A glutamate on one of the helices of EthD, the ethyl tert-butyl ether degradation protein from Alphaproteobacteria, is the landmark of this binding site. It brings a negative charge to a patch of alanines and isoleucines, with an acidic loop close by. The binder is a nanobody of 113 residues, numbered straight along the chain rather than by an antibody convention. Nothing here is measured: every structure and every effect is predicted.

The target: MGLYTYVAFICPTPGREEEFDHWYDTVHMPDVARMPGVVSARRFHIERIKTKDWEPPAWRSMAIYELETDDPEITLAAIREASGTDIMPLSDAMTKDGMLTIVGRPTASIG

The starting nanobody: DVQLQASGGGSVQAGGSLRLSCVASQNLSEFMLVGWYRQVPGSQRERVALIFIDKPSYAGSVEGRFTISRDNAKNSIYLQMNNLKPEDSAVYYCRAMGRRDYWGQGTQVTVSS

Modelled complex:
Amino acid sequence: MGLYTYVAFICPTPGREEEFDHWYDTVHMPDVARMPGVVSARRFHIERIKTKDWEPPAWRSMAIYELETDDPEITLAAIREASGTDIMPLSDAMTKDGMLTIVGRPTASIG
Amino acid sequence: DVQLQASGGGSVQAGGSLRLSCVASQNLSEFMLVGWYRQVPGSQRERVALIFIDKPSYAGSVEGRFTISRDNAKNSIYLQMNNLKPEDSAVYYCRAMGRRDYWGQGTQVTVSS
């Protein structure tokens, strides 16, 4: 059993940002949080992106999920299998173009 | 360690029915996402039906004909397959996903026209 952090950078459909926020916070994030291994979830409005020499996608939202699992690929597979089905319905207020997902294993902390 | 044993496959004529069973060696209640997949030789396994906790979901090709269920007290997952078609012929695999991800060994379903 180990601890992992799963981060998603997401682009709302332009012009539907309030719809995205409401749907993500009331429907999608709870659905993801119920997947095997997810122990907590938080969503952030991205205030600033800084890159050196490339143009990132227009990520406006970031979701962070803390995982407790023997293998985070199990959680990712469960999300993949459920996504777009009646178990985890998706909204047109979210685009998948430019979405970035990251899994990290915490190794150090302060505080 | 959990083992999944699938059974109930066989040969049937089109329009017929079969019921698949999958028995977990222990603690099926610890798996929030369980389901059935199928595979024809040379192809990837495809999702047939899932249950998340108590909510089922079906592939469009089987909706209305197949019913998935689970009985945690018996550590069992079932797939009732009605109005079978030749294109339903495949090896059917059960899967249980929780803290670990387990697959059964499969059971052959053959539907003749």
């Amino acid at each position: 059993m180990g601890l992992y952090t799963y981060v998603a950078f997401i682009c709302p459909t332009p012009g539907r940002e309030e719809e995205f926020d409401h749907w993500y916070d009331t429907v999608h994030m709870p659905d993801v949080a119920r997947m095997p291994g997810v122990v907590s979830a938080r969503r952030f409005h991205i205030e600033r992106i800084k890159t050196k020499d490339w143009e990132p996608p227009a990520w406006r939202s970031m979701a962070i999920y803390e995982l407790e699992t023997d293998d985070p690929e199990i959680t990712l597979a469960a999300i993949r299998e459920a996504s777009g089905t009646d178990i985890m319905p998706l909204s047109d207020a979210m685009t998948k173009d430019g979405m970035l997902t990251i899994v990290g294993r915490p190794t150090a902390s302060i505080g | 360690d959990v083992q999944l044993q699938a059974s109930g496959g066989g040969s049937v004529q089109a329009g017929g029915s079969l019921r698949l069973s999958c028995v977990a060696s222990q603690n099926l209640s610890e798996f929030m996402l369980v389901g059935w997949y199928r595979q024809v030789p040379g192809s990837q396994r495809e999702r047939v039906a899932l249950i998340f906790i108590d909510k089922p979901s079906y592939a469009g090709s089987v909706e209305g004909r197949f019913t998935i269920s689970r009985d945690n007290a018996k550590n069992s997952i079932y797939l009732q397959m009605n109005n079978l078609k030749p294109e339903d012929s495949a090896v059917y695999y059960c899967r249980a996903m929780g803290r670990r991800d387990y697959w059964g060994q499969g059971t052959q379903v053959t539907v003749s026209s």

That glutamate is the target's Glu81, and at the start the binder's Tyr37, Arg47 and Arg95 converge on it. The binder's CDR2 lies against the target's Arg34, Asp86 and Ile87, while CDR3 runs past Ala78 and Ile74 to Asp70. Each variant makes one edit to the incumbent, the best design so far.

## Histidine at 95

With histidine in place of Arg95 in CDR3, how well does the nanobody bind? Probably less well than before. The arginine forms a salt bridge with the target's Glu81, and the variant has no reliably modelled pose. Histidine is shorter and mostly neutral, so it likely cannot sustain that pairing.

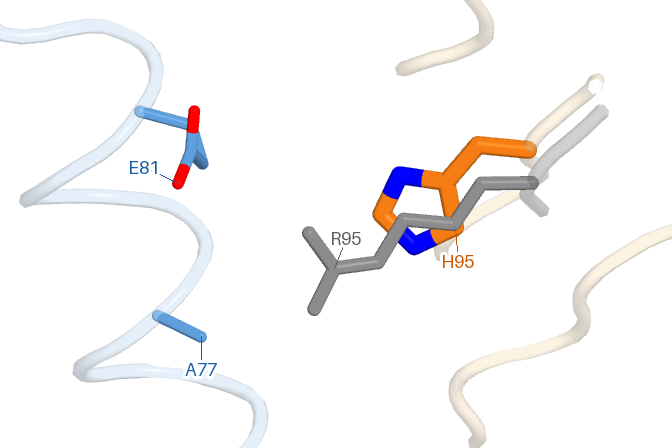
Histidine (orange) in place of the binder's Arg95 (gray), with the target's Ala77 and Glu81 (blue). Dashes in these pictures mark polar contacts in a single prediction; the text goes by what most predictions agree on, which may be fewer bonds.

## Glutamine at 33

Does glutamine in place of Leu33 in CDR1 push affinity up or down? Down, by prediction. The leucine rests on the target's Ala78, whereas the variant's placement is uncertain. An alanine's methyl group offers an amide no hydrogen bond, which may be why the greasy side chain suits this spot.

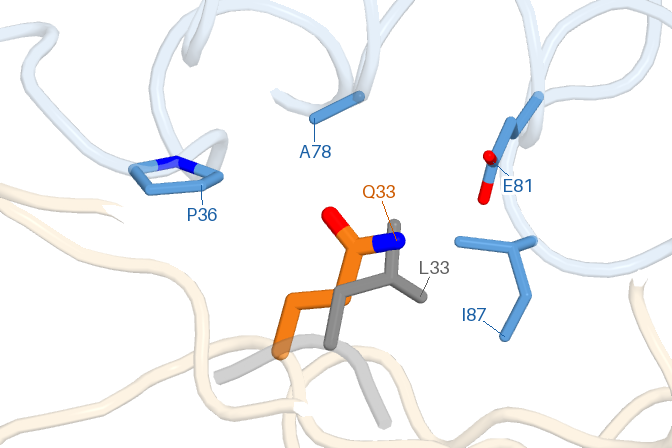
Glutamine in place of Leu33, with the target's Pro36, Ala78, Glu81 and Ile87.

## Serine at 100

Is serine in place of Arg100 in CDR3 harmful or helpful? Neither, the prediction suggests. The arginine's salt bridge to the target's Asp70 goes, and the serine only grazes Ile74. That bridge seems dispensable, perhaps because the binder's Arg99 can pair with the same aspartate. The starting design remains the incumbent.

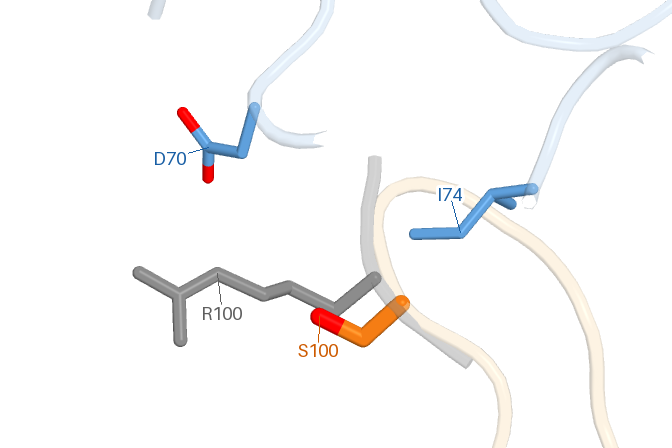
Serine in place of Arg100, with the target's Asp70 and Ile74.

## Glycine at 52

Which way does glycine in place of Phe52 in CDR2 shift affinity? Upward; it likely rises. The phenylalanine lies against the target's Arg34, Met35 and Ile87, while glycine merely brushes Ile87. In exchange, the binder's Ser57 picks up contact with the target's Thr85. Removing the ring may let CDR2 settle more comfortably against that loop. This variant becomes the incumbent.

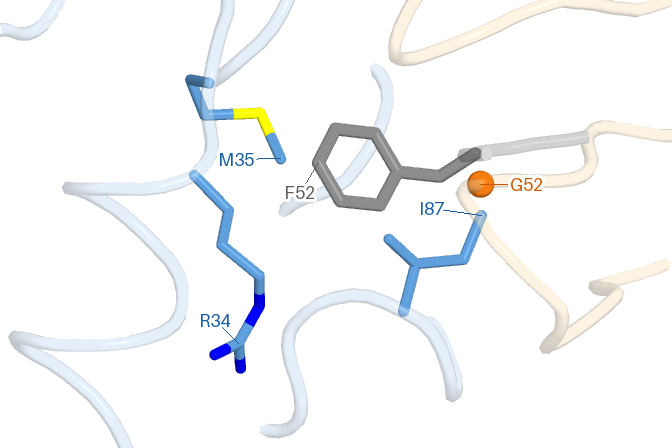
Glycine in place of Phe52, with the target's Arg34, Met35 and Ile87.

## Isoleucine at 98

Would you expect isoleucine in place of Gly98 in CDR3 to loosen the binder's hold? Yes, the modelled hold loosens. The glycine sits just within reach of the target's Pro36 and Ile74, and with isoleucine no dependable pose emerges. There may be too little room for a branched side chain, or the loop may need glycine's flexibility.

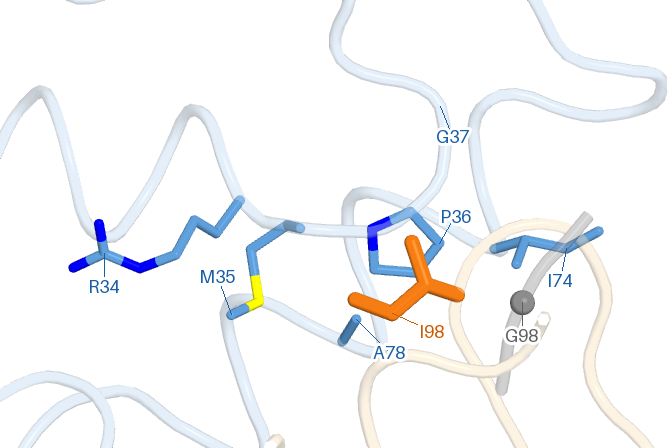
Isoleucine in place of Gly98, laid onto the earlier design's pose, with target residues including Pro36, Ile74 and Ala78.

## Aspartate at 57

True or false: with aspartate in place of Ser57 in CDR2, the variant and the incumbent bind about equally? False; the variant is predicted to bind better. Serine leans on the target's Thr85 and Ile87. Aspartate keeps the Thr85 contact and adds a hydrogen bond to the backbone of the target's Asp86. A carboxylate is a good partner for a backbone NH, and that bond apparently outweighs having like charges close together. Asp57 is carried forward.

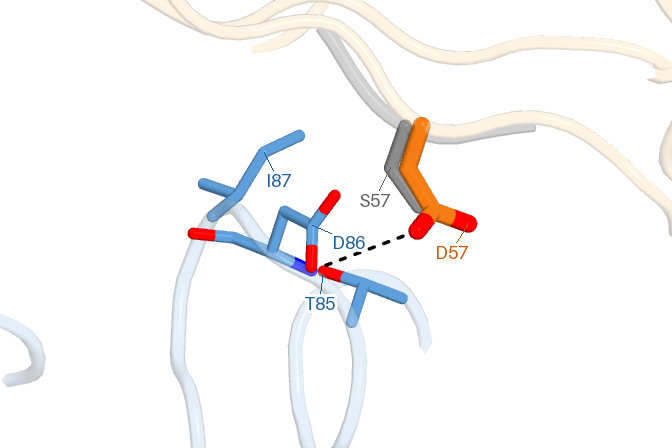
Aspartate in place of Ser57, with the target's Thr85, Asp86 and Ile87.

## Tyrosine at 97

How well does the nanobody bind with tyrosine in place of Met97 in CDR3? Probably far less well. In the incumbent, methionine fits against the target's Ala78 and Glu81. Tyrosine keeps Ala78 but trades Glu81 for Pro36, and over in CDR2, Asp57 loses its backbone hydrogen bond. The rigid ring may nudge the whole binder out of position, where methionine can bend to fit.

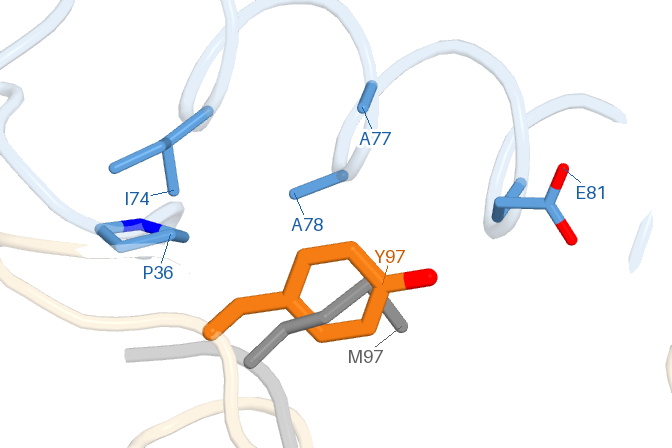
Tyrosine in place of Met97, with the target's Pro36, Ile74, Ala77, Ala78 and Glu81.

## Asparagine at 57

Does asparagine in place of the binder's Asp57 move affinity up or down? Sharply down, as computed. Asparagine keeps aspartate's shape and removes the like-charge pairing with the target's Asp86, yet the variant finds no convincing pose. The bond to the target's backbone may depend on a charged acceptor, for which a neutral amide is a weak substitute.

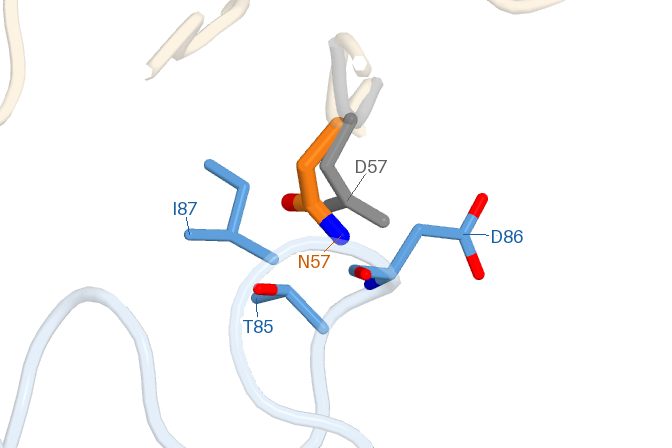
Asparagine in place of Asp57, laid onto the earlier design's pose, with the target's Thr85, Asp86 and Ile87.

## Tyrosine at 50

Is tyrosine in place of Leu50 in CDR2 harmful or helpful? Very harmful, by prediction. Leucine nestles against the target's Glu81 and Ile87, and the tyrosine variant cannot be placed with confidence. A long, flat ring plausibly crowds this central part of the interface.

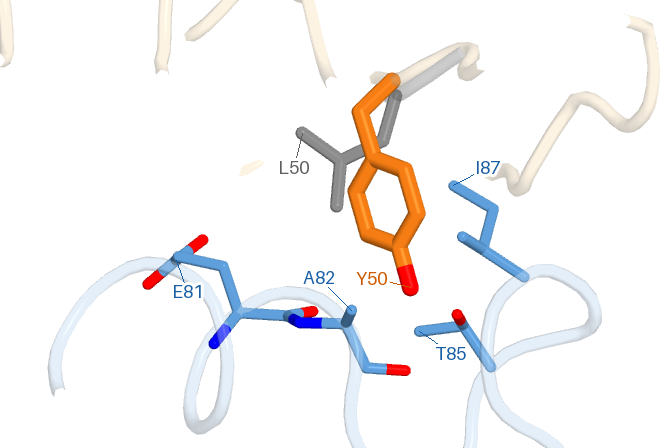
Tyrosine in place of Leu50, laid onto the earlier design's pose, with the target's Glu81, Ala82, Thr85 and Ile87.

## Glutamate at 57

In which direction does glutamate in place of the binder's Asp57 shift affinity? Downward; it likely drops a long way. The charge is the same, but the modelled pose becomes unreliable. One extra methylene may carry the carboxylate past the backbone of the target's Asp86, leaving repulsion without the hydrogen bond.

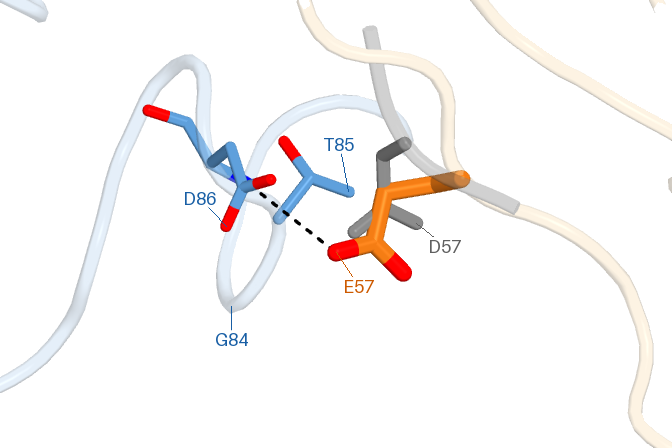
Glutamate in place of Asp57, with the target's Gly84, Thr85 and Asp86.

## Asparagine at 98

Should asparagine in place of the binder's Gly98 loosen the hold? Yes, the predicted hold loosens greatly. Glycine's light touch on the target's Pro36 and Ile74 gives way to an unsettled pose. Both a polar and a greasy replacement fare poorly, which points to space or backbone shape as the constraint.

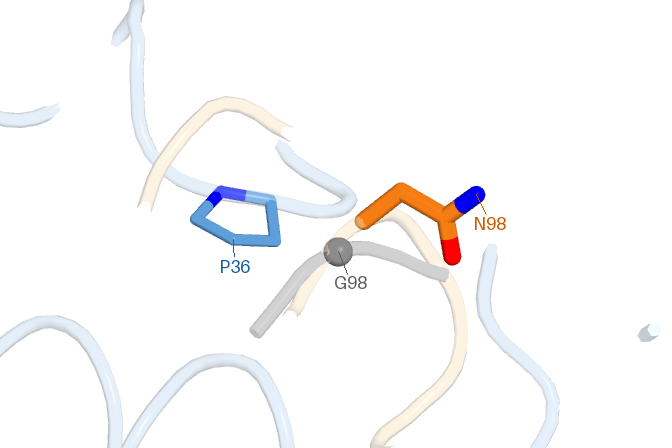
Asparagine in place of Gly98, with the target's Pro36.

## Tyrosine at 57

True or false: tyrosine in place of the binder's Asp57 leaves binding about the same? False; the variant is expected to bind far worse. No trustworthy pose replaces aspartate's fit against the target's Thr85 and Asp86. A large neutral ring seems ill suited to a close approach to the loop's backbone.

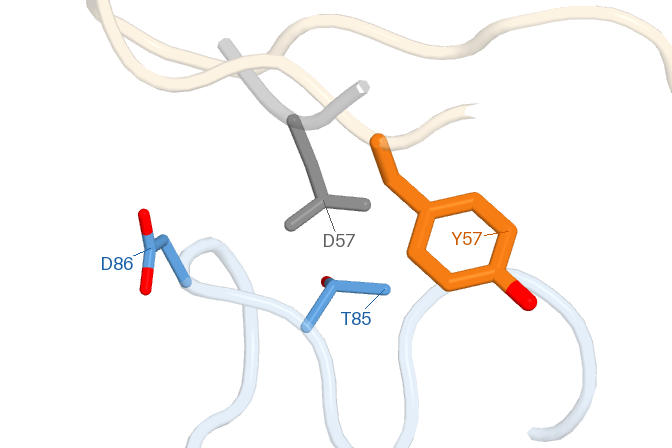
Tyrosine in place of Asp57, with the target's Thr85 and Asp86.

## Phenylalanine at 100

With phenylalanine in place of Arg100 in CDR3, how well does the nanobody bind? Probably better than before. In the incumbent, this arginine only skims the target's Asp70 and Ile74, and phenylalanine does the same. Next door, though, the binder's Arg99 regains its salt bridge with Asp70. Losing a rival positive charge cannot easily be the whole story, since serine made no difference earlier; the ring may help position the loop. This variant is the new incumbent.

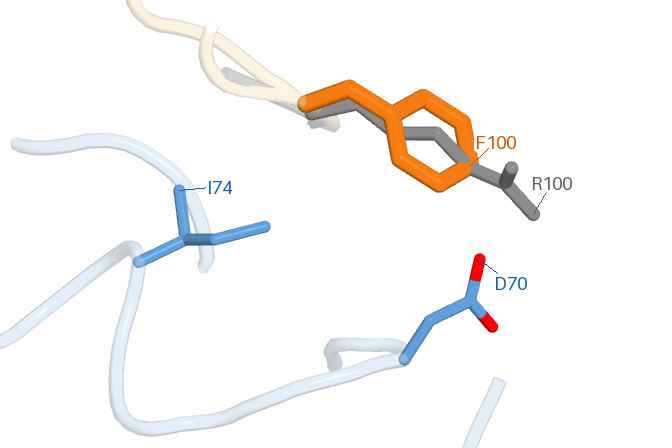
Phenylalanine in place of Arg100, with the target's Asp70 and Ile74.

## Aspartate at 53

Does aspartate in place of Ile53 in CDR2 push affinity up or down? In neither direction, the modelling suggests. Neither side chain makes a lasting contact with the target, which may explain the tolerance. The binder's Phe100 settles onto the target's Asp70, but with no clear benefit, and Ile53 stays.

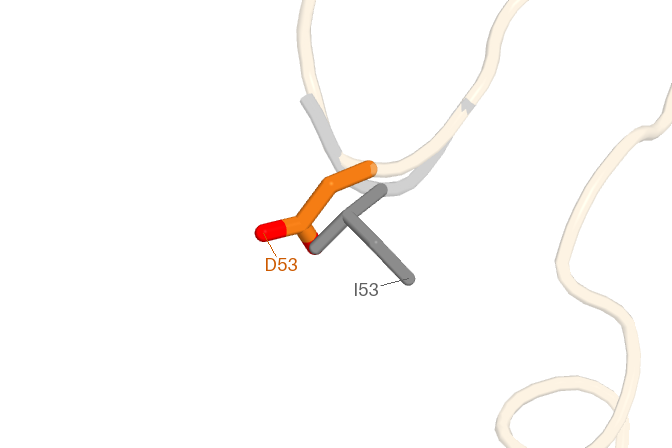
Aspartate in place of Ile53, with no target residue close enough to be drawn.

## Arginine at 57

Is arginine in place of the binder's Asp57 harmful or helpful? Severely harmful, as predicted. On paper, a positive charge could pair with the target's Asp86, but the variant has no well-defined pose. Arginine is long and its side chain donates hydrogen bonds, so it probably cannot reproduce aspartate's short link to the backbone.

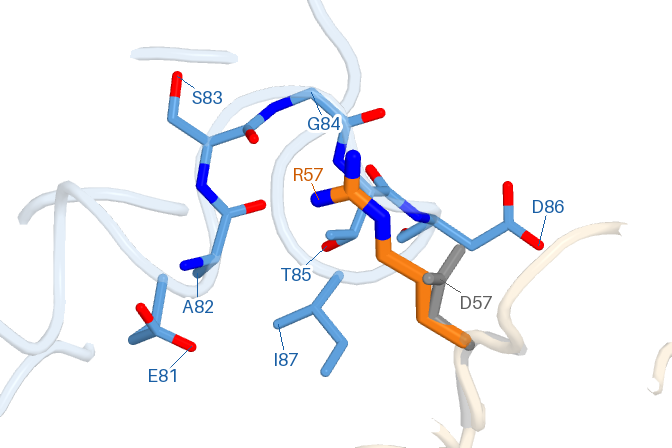
Arginine in place of Asp57, laid onto the earlier design's pose, with the target's residues from Glu81 to Ile87.

## Tyrosine at 57, alongside Phe100

Now that the incumbent carries Phe100, which way does tyrosine in place of its Asp57 shift affinity? Downward; it likely falls steeply. Aspartate's contacts with the target's Thr85 and Asp86 again give way to an uncertain pose. The edit in CDR3 apparently does nothing to accommodate a ring here.

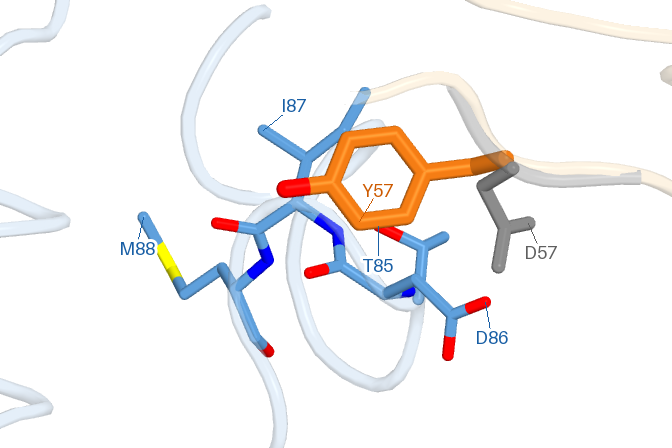
Tyrosine in place of Asp57, laid onto the earlier design's pose, with the target's Thr85, Asp86, Ile87 and Met88.

## Threonine at 56

Would you expect threonine in place of Pro56 in CDR2 to loosen the hold? No, the modelled hold tightens. Proline hardly reaches the target's Asp86, and threonine adds only a faint touch on Ile87. The real changes are nearby: the binder's Ile53 now rests on the target's Arg34, and its Lys55 forms a salt bridge with the target's Asp31, despite coming close to the positive Arg34. Releasing proline's backbone constraint may let CDR2 reach this helix. Thr56 is kept.

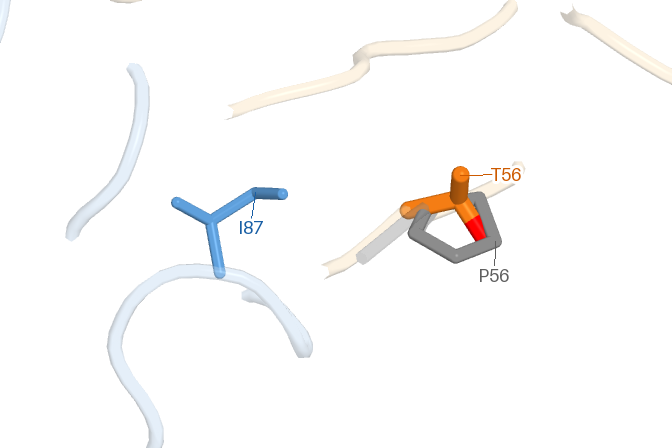
Threonine in place of Pro56, with the target's Ile87.

## What this target wants

The best design overall carries Gly52, Thr56, Asp57 and Phe100. It is predicted to bind far better than the starting nanobody, with a confidently modelled interface.

Its sequence: DVQLQASGGGSVQAGGSLRLSCVASQNLSEFMLVGWYRQVPGSQRERVALIGIDKTDYAGSVEGRFTISRDNAKNSIYLQMNNLKPEDSAVYYCRAMGRFDYWGQGTQVTVSS

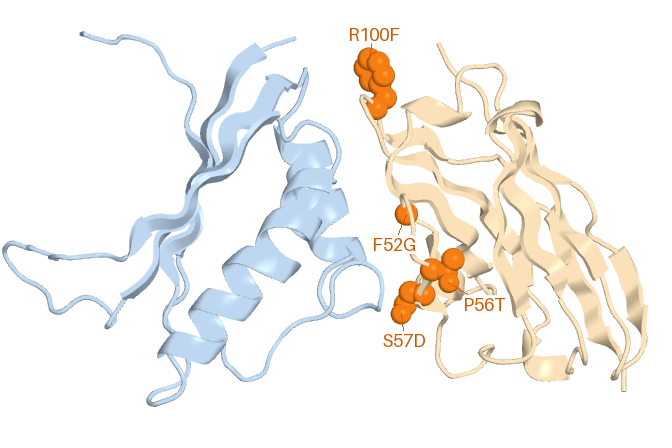
The final complex, with the target in pale blue, the binder in pale orange and the side chains that differ from the start as orange spheres.

The predictions favor keeping the binder's Arg95 on the target's Glu81, alongside Tyr37 and Arg47, which hold the same residue but are never varied. Around them, they favor nonpolar, nonaromatic side chains: the binder's Leu33, Leu50 and Met97, covering the target's Ala77, Ala78 and Ile87.

In CDR2, they favor a short acidic side chain at 57, bonded to the backbone of the target's Asp86, with glycine at 52 and threonine at 56. In that setting, the binder's Ile53 and Lys55 reach the target's Arg34 and Asp31. In CDR3, they favor glycine at 98 and phenylalanine at 100, leaving Arg99 to pair with the target's Asp70.

They weigh against histidine at the binder's position 95, glutamine at 33, tyrosine at 50 or 97, and added bulk at 98. Position 57 looks especially exacting, with even asparagine and glutamate predicted to bind far worse than aspartate.